# An antibody Fv against a DUF3024 protein

The starting design was an antibody Fv, modelled against a DUF3024 domain-containing protein from Bacteroidota, with its heavy chain (HC) supplying most of the interface and its light chain (LC) the rest.

Target: MEDNPGTINLLAVQIQKFVDSMRPPEEIRGKVDVGFTFVDNTLELFEIRPRWNKPDEIMHLPFAKAKLTKSRGMWRVFWKRASGQWESYEPVPEVKDLAGLFDVIRKDQYGCFFG

Starting design: VH: QVQLVQSGAEVKKPGASVKVSCKASGYFSMYPVINWMRQAPGQGLEWMGWIASEEDETTYADKFQGRVTFTLDTSISTAYMELSRLRSDDTAVYYCARERRGRYFFVPAGVIWGQGTLVTVSS VL: DVVMTQSPLSLPVTLGQPASISCRSSQSLLDNKGINDLHWYLQKPGQSPQLLIYLASFRLSGVPDRFSGSGSGTDFTLKISRVEAEDVGVYYCMQNLQLYYTFGQGTKLEIK

The predicted pose of the binder on its target:
């Protein structure tokens, strides 16, 4: 992946804006926050919190994943089950763009992403 | 709508044990911290402890240490509380509760509560 | 042990009037990041408790804005600006600073 100013990735900008809309009030971000990684066409969203019993240890707890298939221009959508395994999001296993992805995650119709 | 559904009411004799289940209805996140509380008739809420799946840890309130066990079966999204050597003052409604995640629901306290399970201990 | 003391324990209120409930802890509830680990619950008759206010002053999504929490350290207040019939029940404060949780005794709110 090439990373230079003339090819600033609009996807990363859109993802950052979406993630910022999910973040809690600034005052409580020391207790819980939301972050993401976008690497190799794979988006992961994760909760950031101190370990429940060790407040100095910060955990990243993934709750949503989306993989961009560039040849098809589609995003494959995954959620994390209680078992710890990633599973295809059966209600909407693929979306056409980031706007569709964010709508699916934001609505969380079945409680798969935010519980 | 995500709910915690607890097992039904139970009647036990002193000296017996009870195991209350707490199952998430629908799809569920993998990172629960489950708190257990009870409420004796006409009394306030009493915390019994928690089990944290991701941390693989449990904590029991001192009052229940040695009599209570919390377990999780993440494959069926179900938490269990077992209380042994029951006595009449263990008669109470038992509750499970968990945190909720989300941009408006990231709360480090019990947000989603089960409906409660009445356990009656009588001779 | 952290002791949580609520007052009053019984609170009869006329519909439409304000209500105020006090909660005092035996120890400061400020964590190492300056955040108060104090929460308010309502248990309506025949129901499970429901969270209203978390971390002293943050209203849970869906809770009416007539509910507000304030205070810091050892002294906390829950206020209802205009009591409605649906507000009847028992209110509990709860602390979880050291992950060892303690509830107040409860305040029973009733309509006169």
């Amino acid at each position: 992946m090439e990373d230079n100013p003339g090819t600033i990735n609009l996807l990363a900008v859109q993802i950052q804006k979406f993630v910022d809309s999910m973040r809690p009030p600034e005052e409580i971000r020391g207790k819980v926050d939301v972050g993401f990684t976008f690497v190799d066409n794979t988006l992961e969203l994760f909760e950031i919190r101190p370990r429940w019993n060790k407040p100095d240890e910060i955990m990243h707890l993934p709750f949503a994943k989306a993989k961009l298939t560039k040849s098809r221009g589609m995003w494959r959508v995954f959620w994390k089950r209680a078992s710890g395994q990633w599973e295809s999001y059966e209600p909407v296993p693929e979306v056409k763009d980031l706007a569709g992805l964010f709508d699916v995650i934001r609505k969380d119709q079945y409680g798969c992403f935010f519980g | 709508q995500v709910q915690l559904v607890q097992s039904g009411a139970e009647v036990k004799k002193p000296g017996a044990s009870v195991k209350v289940s707490c199952k998430a209805s629908g799809y569920f996140s993998m990172y629960p911290v489950i708190n257990w509380m009870r409420q004796a008739p006409g009394q306030g809420l009493e915390w019994m402890g928690w089990i944290a799946s991701e941390e693989d840890e449990t904590t029991y309130a001192d009052k229940f240490q040695g009599r209570v066990t919390f377990t999780l079966d993440t494959s069926i999204s179900t938490a269990y509380m077992e209380l042994s050597r029951l006595r009449s003052d263990d008669t109470a409604v038992y509750y499970c509760a968990r945190e909720r995640r989300g941009r408006y629901f990231f709360v480090p306290a019990g947000v989603i509560w089960g409906q409660g399970t009445l356990v009656t201990v009588s001779s | 042990d952290v002791v949580m003391t609520q007052s009053p324990l019984s609170l009869p209120v006329t519909l439409g009037q304000p209500a105020s409930i006090s909660c005092r802890s035996s120890q400061s509830l400020l964590d190492n990041k300056g955040i108060n680990d104090l929460h308010w619950y309502l248990q309506k008759p025949g129901q499970s408790p429901q969270l209203l206010i978390y971390l002293a002053s943050f209203r849970l999504s869906g809770v009416p804005d007539r509910f507000s929490g304030s205070g810091s350290g050892t002294d906390f207040t829950l206020k209802i600006s205009r009591v409605e019939a649906e507000d009847v029940g028992v209110y509990y404060c709860m602390q979880n600073l050291q992950l060892y949780y303690t509830f107040g005794q409860g305040t029973k709110l009733e309509i006169k």

Every structure here, and every verdict on binding, came from computation rather than measurement. Numbering runs sequentially along each chain, and residues without an HC or LC label are the target's.

In CDR-H1, HC Y27 lay against W79, Y110 and C112. CDR-H2 met W52 and paired HC E55 with R49, while in CDR-H3, HC R101 paired with E47 and reached F114. LC D31 and LC D37 both formed salt bridges with K31.

## 1. CDR-H1 and CDR-H3

The first step, HC S29N with HC G102Y, was predicted to bind about as well as the start, which remained the incumbent, the best design so far. HC N29 only grazed K80 and A82, as the serine had, and the new tyrosine found no steady partner.

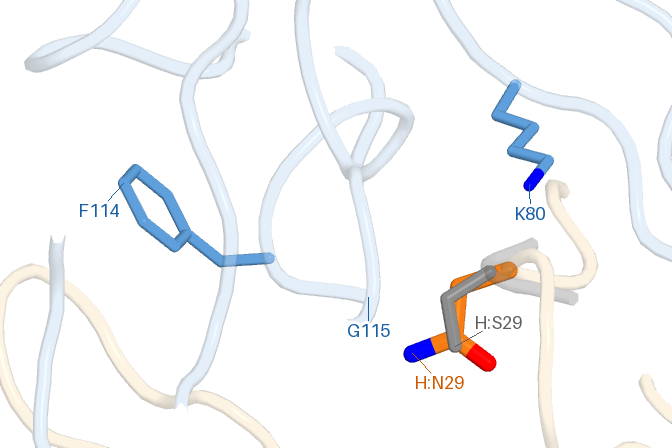
HC S29N near K80, F114 and G115, with the old side chain gray, the new one orange and target residues blue. In every panel, a dashed line is a polar contact in that particular model; the discussion ignores those that don't recur across predictions.

## 2. Along CDR-H3

HC R100G, HC G102T, HC F106G and HC A109Q came out level in the prediction and were not kept. The glycines gave up a hydrogen bond to G115 and packing against V32, V34 and E47. The pose shifted, and new contacts, including a salt bridge from HC E57 to R51, may have compensated.

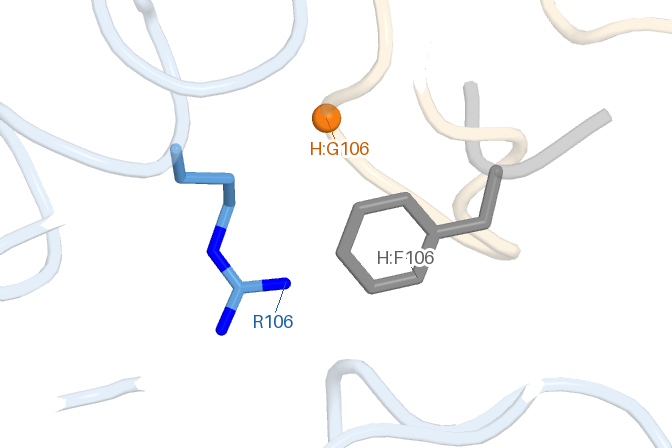
HC F106G near target R106, with the old binder laid onto the new pose.

## 3. The heavy chain and CDR-L1

With HC V33Y, HC R98K, HC R103K and LC D37K, the Fv was expected to be a far weaker binder. No reliable pose emerged to explain why. One suspect was LC D37K, which replaced a salt-bridge partner of K31 with a like charge; a tyrosine could also have crowded W52.

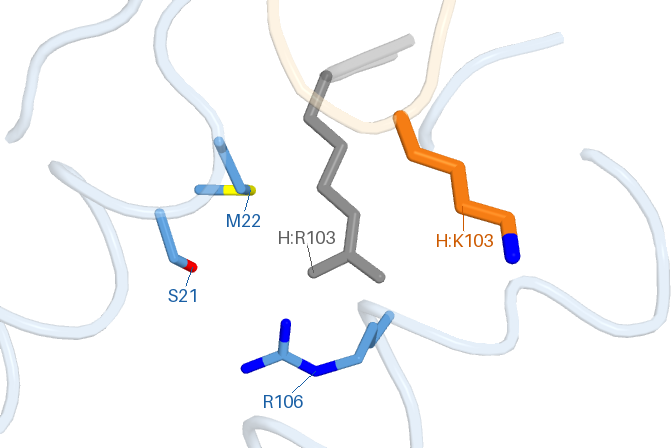
HC R103K near S21, M22 and R106, with the variant laid onto the earlier pose.

## 4. CDR-H2, CDR-H3 and CDR-L1

HC W50M, HC G102M, HC F106Y and LC D31W left predicted binding about the same, so the incumbent stayed. HC M50 still touched W52, and HC Y106 still touched V32. LC W31 traded the aspartate's salt bridge for packing against G30 and K31, suggesting that this charge pair was replaceable.

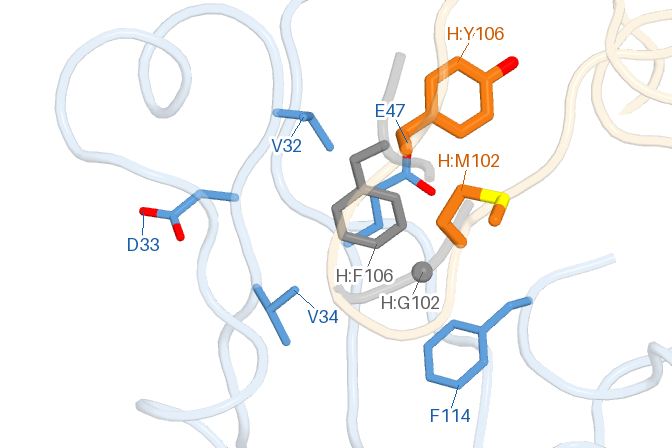
HC F106Y and HC G102M near V32, V34, E47 and F114.

## 5. The middle of CDR-H3

The prediction put HC R103D with HC F106G on a par with the incumbent, which was retained. The arginine had only brushed R106, so had little to lose. HC G106 exchanged the ring's packing for a backbone hydrogen bond to E47, while HC F105 took up contact with V34.

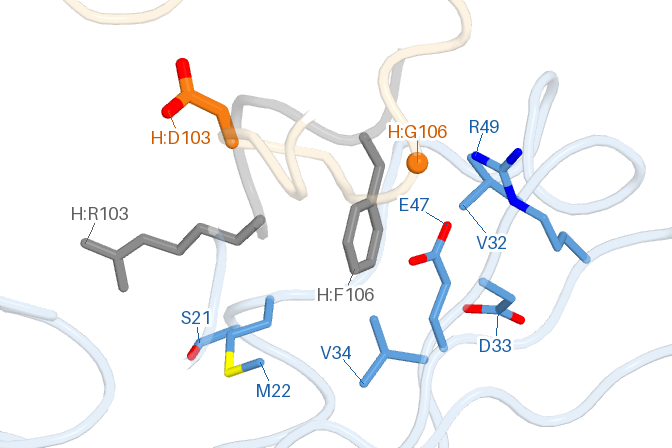
HC F106G and HC R103D near M22, V32, V34 and E47.

## 6. CDR-H1, CDR-H2, CDR-H3 and CDR-L1

HC S29I, HC E55Q, HC G102F and LC I35E came out far behind in the prediction, leaving the starting design as the incumbent. The variant had no trustworthy pose. Being uncharged, glutamine could not have kept HC E55's salt bridge with R49, a plausible cause that was never tested alone.

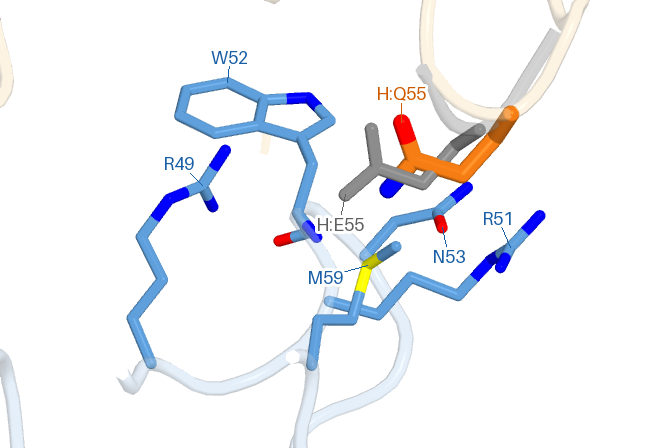
HC E55Q near R49, R51 and W52.

## 7. A tyrosine and three glycines

HC M30Y, HC R100G, HC R103G and HC F106G were together predicted to bind better, and this design became the incumbent. In CDR-H1, HC Y30 kept the methionine's packing against K80, A82 and G84 and added a hydrogen bond between its backbone and that of K80.

In CDR-H3, HC G100 lost the arginine's bond to G115 but bonded to R49 through its backbone, while HC R98 picked up G115. The other new glycines made only glancing contact. Removing bulky side chains may have let the loop settle differently, though no substitution could be credited alone.

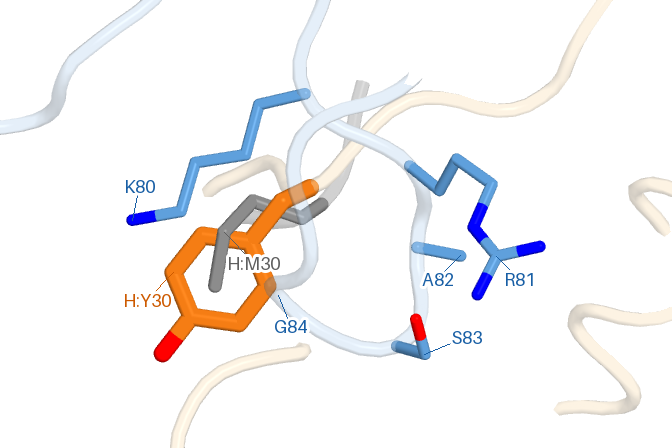
HC M30Y near K80, A82 and G84.

## 8. CDR-H1 and CDR-H2

HC Y27F with HC T59N was expected to bind about equally well and was not kept. Phenylalanine preserved the packing against W79, Y110 and C112 and added P91, so the hydroxyl seemed dispensable. Neither residue at HC position 59 made steady contact.

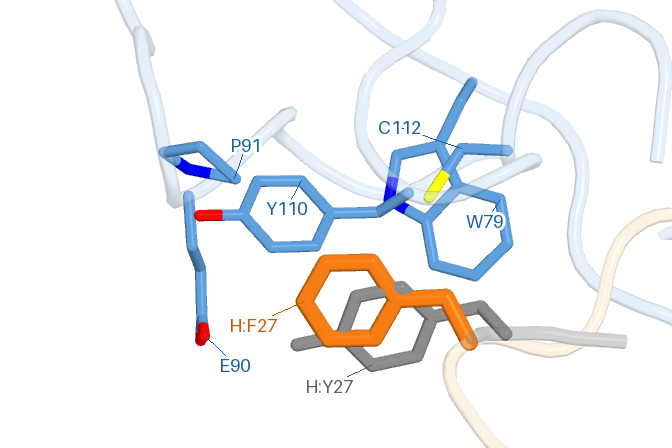
HC Y27F near W79, P91, Y110 and C112.

## 9. CDR-H1 and CDR-H3 again

HC Y27N, HC F28Y, HC S29I and HC R101Y gave a design predicted to bind worse. HC N27 held only W79, and HC I29 lost the serine's hydrogen bond to G115. HC Y101 reached L61 but could not replace the salt bridge with E47.

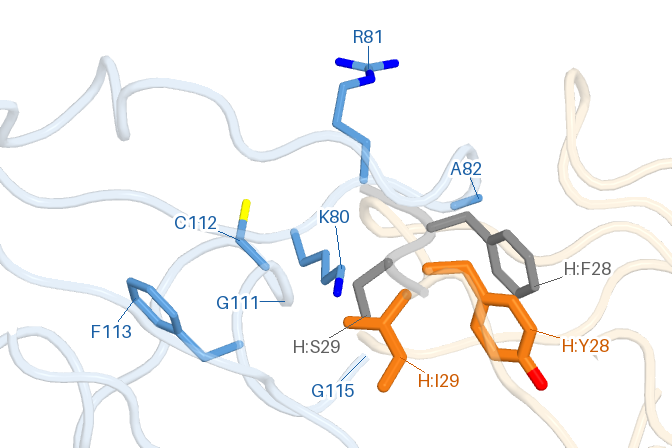
HC S29I and HC F28Y near K80, A82, C112 and G115.

## 10. Within CDR-H1

HC S29N and HC P32A came out even with the incumbent in the prediction and were set aside. The asparagine bonded to the backbone of F113 instead of G115, while the alanine lost the proline's packing against W52 and L61.

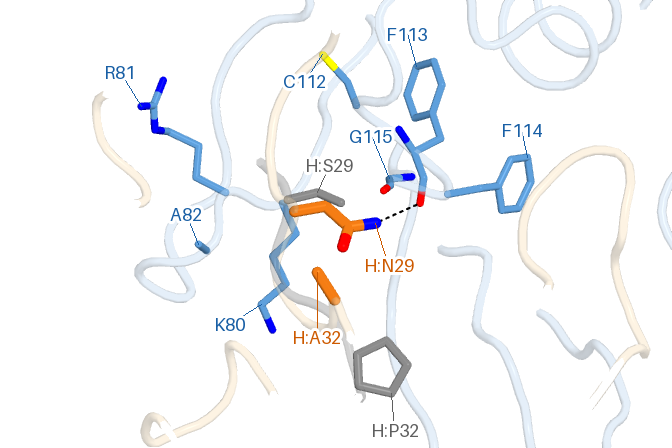
HC S29N and HC P32A near A82, F113 and G115.

## 11. CDR-H2, CDR-H3 and CDR-L2

HC E57I, HC R101W and LC F58R were expected to make a much weaker binder. Without a dependable pose, the cause stayed uncertain. The replaced residues had supplied salt bridges with R51 and E47 and packing against P25 and I28.

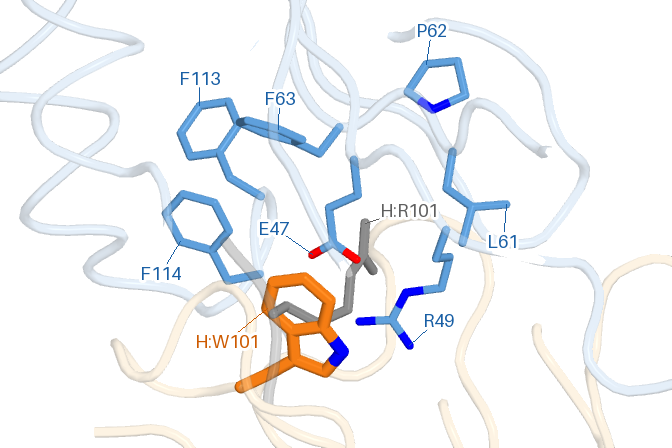
HC R101W near E47, R49 and F114, with the variant laid onto the earlier pose.

## 12. CDR-H1 and CDR-L1

HC S29N with LC K33V came out ahead in the prediction, and both were carried forward. HC N29 again bonded to the F113 backbone, and the valine touched G30 as the lysine had, so the contacts offered no clear explanation. Removing a positive charge near K31 may have helped, or the accompanying substitutions in steps 1 and 10 may have masked a benefit of the asparagine.

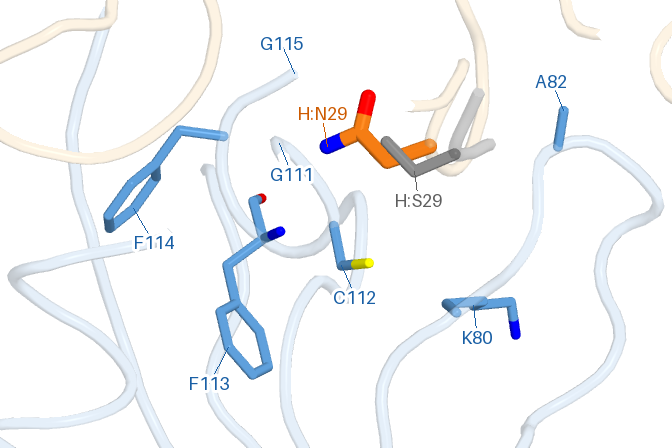
HC S29N near C112, F113 and G115.

## 13. CDR-H3 and CDR-L3

HC G102N, HC G106I and LC Y101W produced a design predicted to bind better, which became the incumbent. HC I106 packed against V32, E47 and R49, where glycine had merely brushed V32. The other new residues had no steady contact, and HC E54 replaced HC E57 as the partner of R51. The isoleucine's packing was a plausible contributor, but was not tested alone.

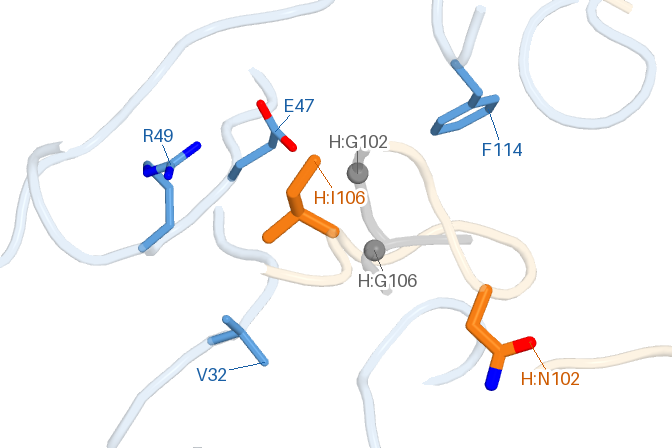
HC G106I and HC G102N near V32, E47, R49 and F114.

## 14. CDR-H3 and CDR-L2

HC R101L, HC F105T, HC I106L and LC L55I fell far behind in the prediction. HC L101 lost both the E47 salt bridge and the F114 hydrogen bond. Packing also thinned: HC T105 lost P25, HC L106 lost R49 and LC I55 lost K31.

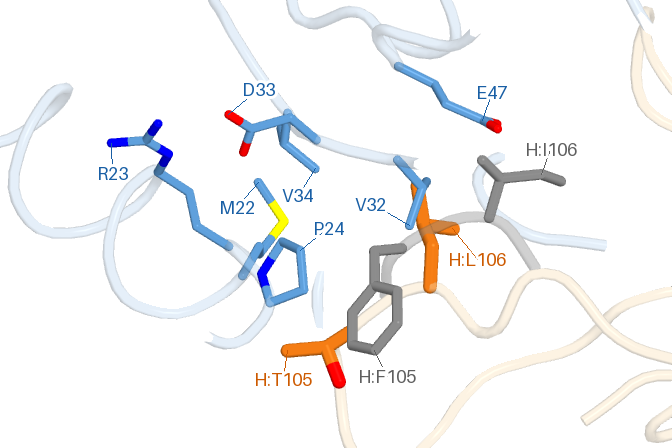
HC F105T and HC I106L near P24, V32 and E47.

## 15. Within CDR-H3

With HC R101P and HC F105Y, the Fv was expected to be a weaker binder. The tyrosine preserved packing against P24 and P25. The proline still touched F114 but lost the hydrogen bond and the E47 salt bridge, making it the likelier cause.

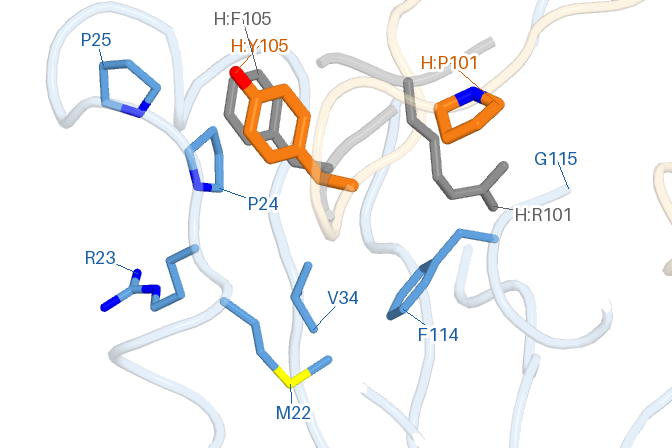
HC F105Y and HC R101P near P24, P25, F114 and G115.

## What the target favored

The best design came from step 13 and was predicted to bind far better than the start, with a confidently modelled interface. It carried HC S29N, HC M30Y, HC R100G, HC G102N, HC R103G, HC F106I, LC K33V and LC Y101W.

Final design: VH: QVQLVQSGAEVKKPGASVKVSCKASGYFNYYPVINWMRQAPGQGLEWMGWIASEEDETTYADKFQGRVTFTLDTSISTAYMELSRLRSDDTAVYYCAREGRNGYFIVPAGVIWGQGTLVTVSS VL: DVVMTQSPLSLPVTLGQPASISCRSSQSLLDNVGINDLHWYLQKPGQSPQLLIYLASFRLSGVPDRFSGSGSGTDFTLKISRVEAEDVGVYYCMQNLQLYWTFGQGTKLEIK

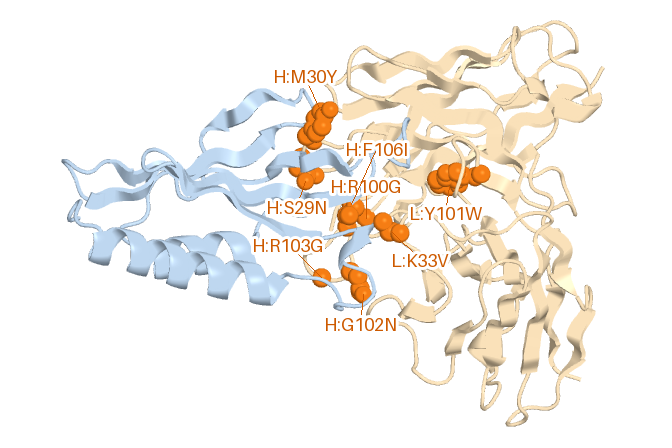
The final complex, with the target pale blue, the binder pale orange and the changed side chains as orange spheres.

The predictions favored an aromatic ring at HC position 27 against W79 and Y110, hydrogen bonds from HC N29 and HC Y30 to the target's backbone, and packing around W52. In CDR-H3, they favored a combination of glycines at HC positions 100 and 103, a ring at HC position 105 over P24 and P25, and HC I106 against V32.

They also favored matched charges: CDR-H2 glutamates near R49 and R51, LC D37 against K31, and HC R101 against E47. Every variant that replaced that arginine was predicted to bind worse, though each carried other substitutions. By these predictions, the changes to avoid were those that removed or reversed these charges, or thinned the packing against P25, I28 and Y110.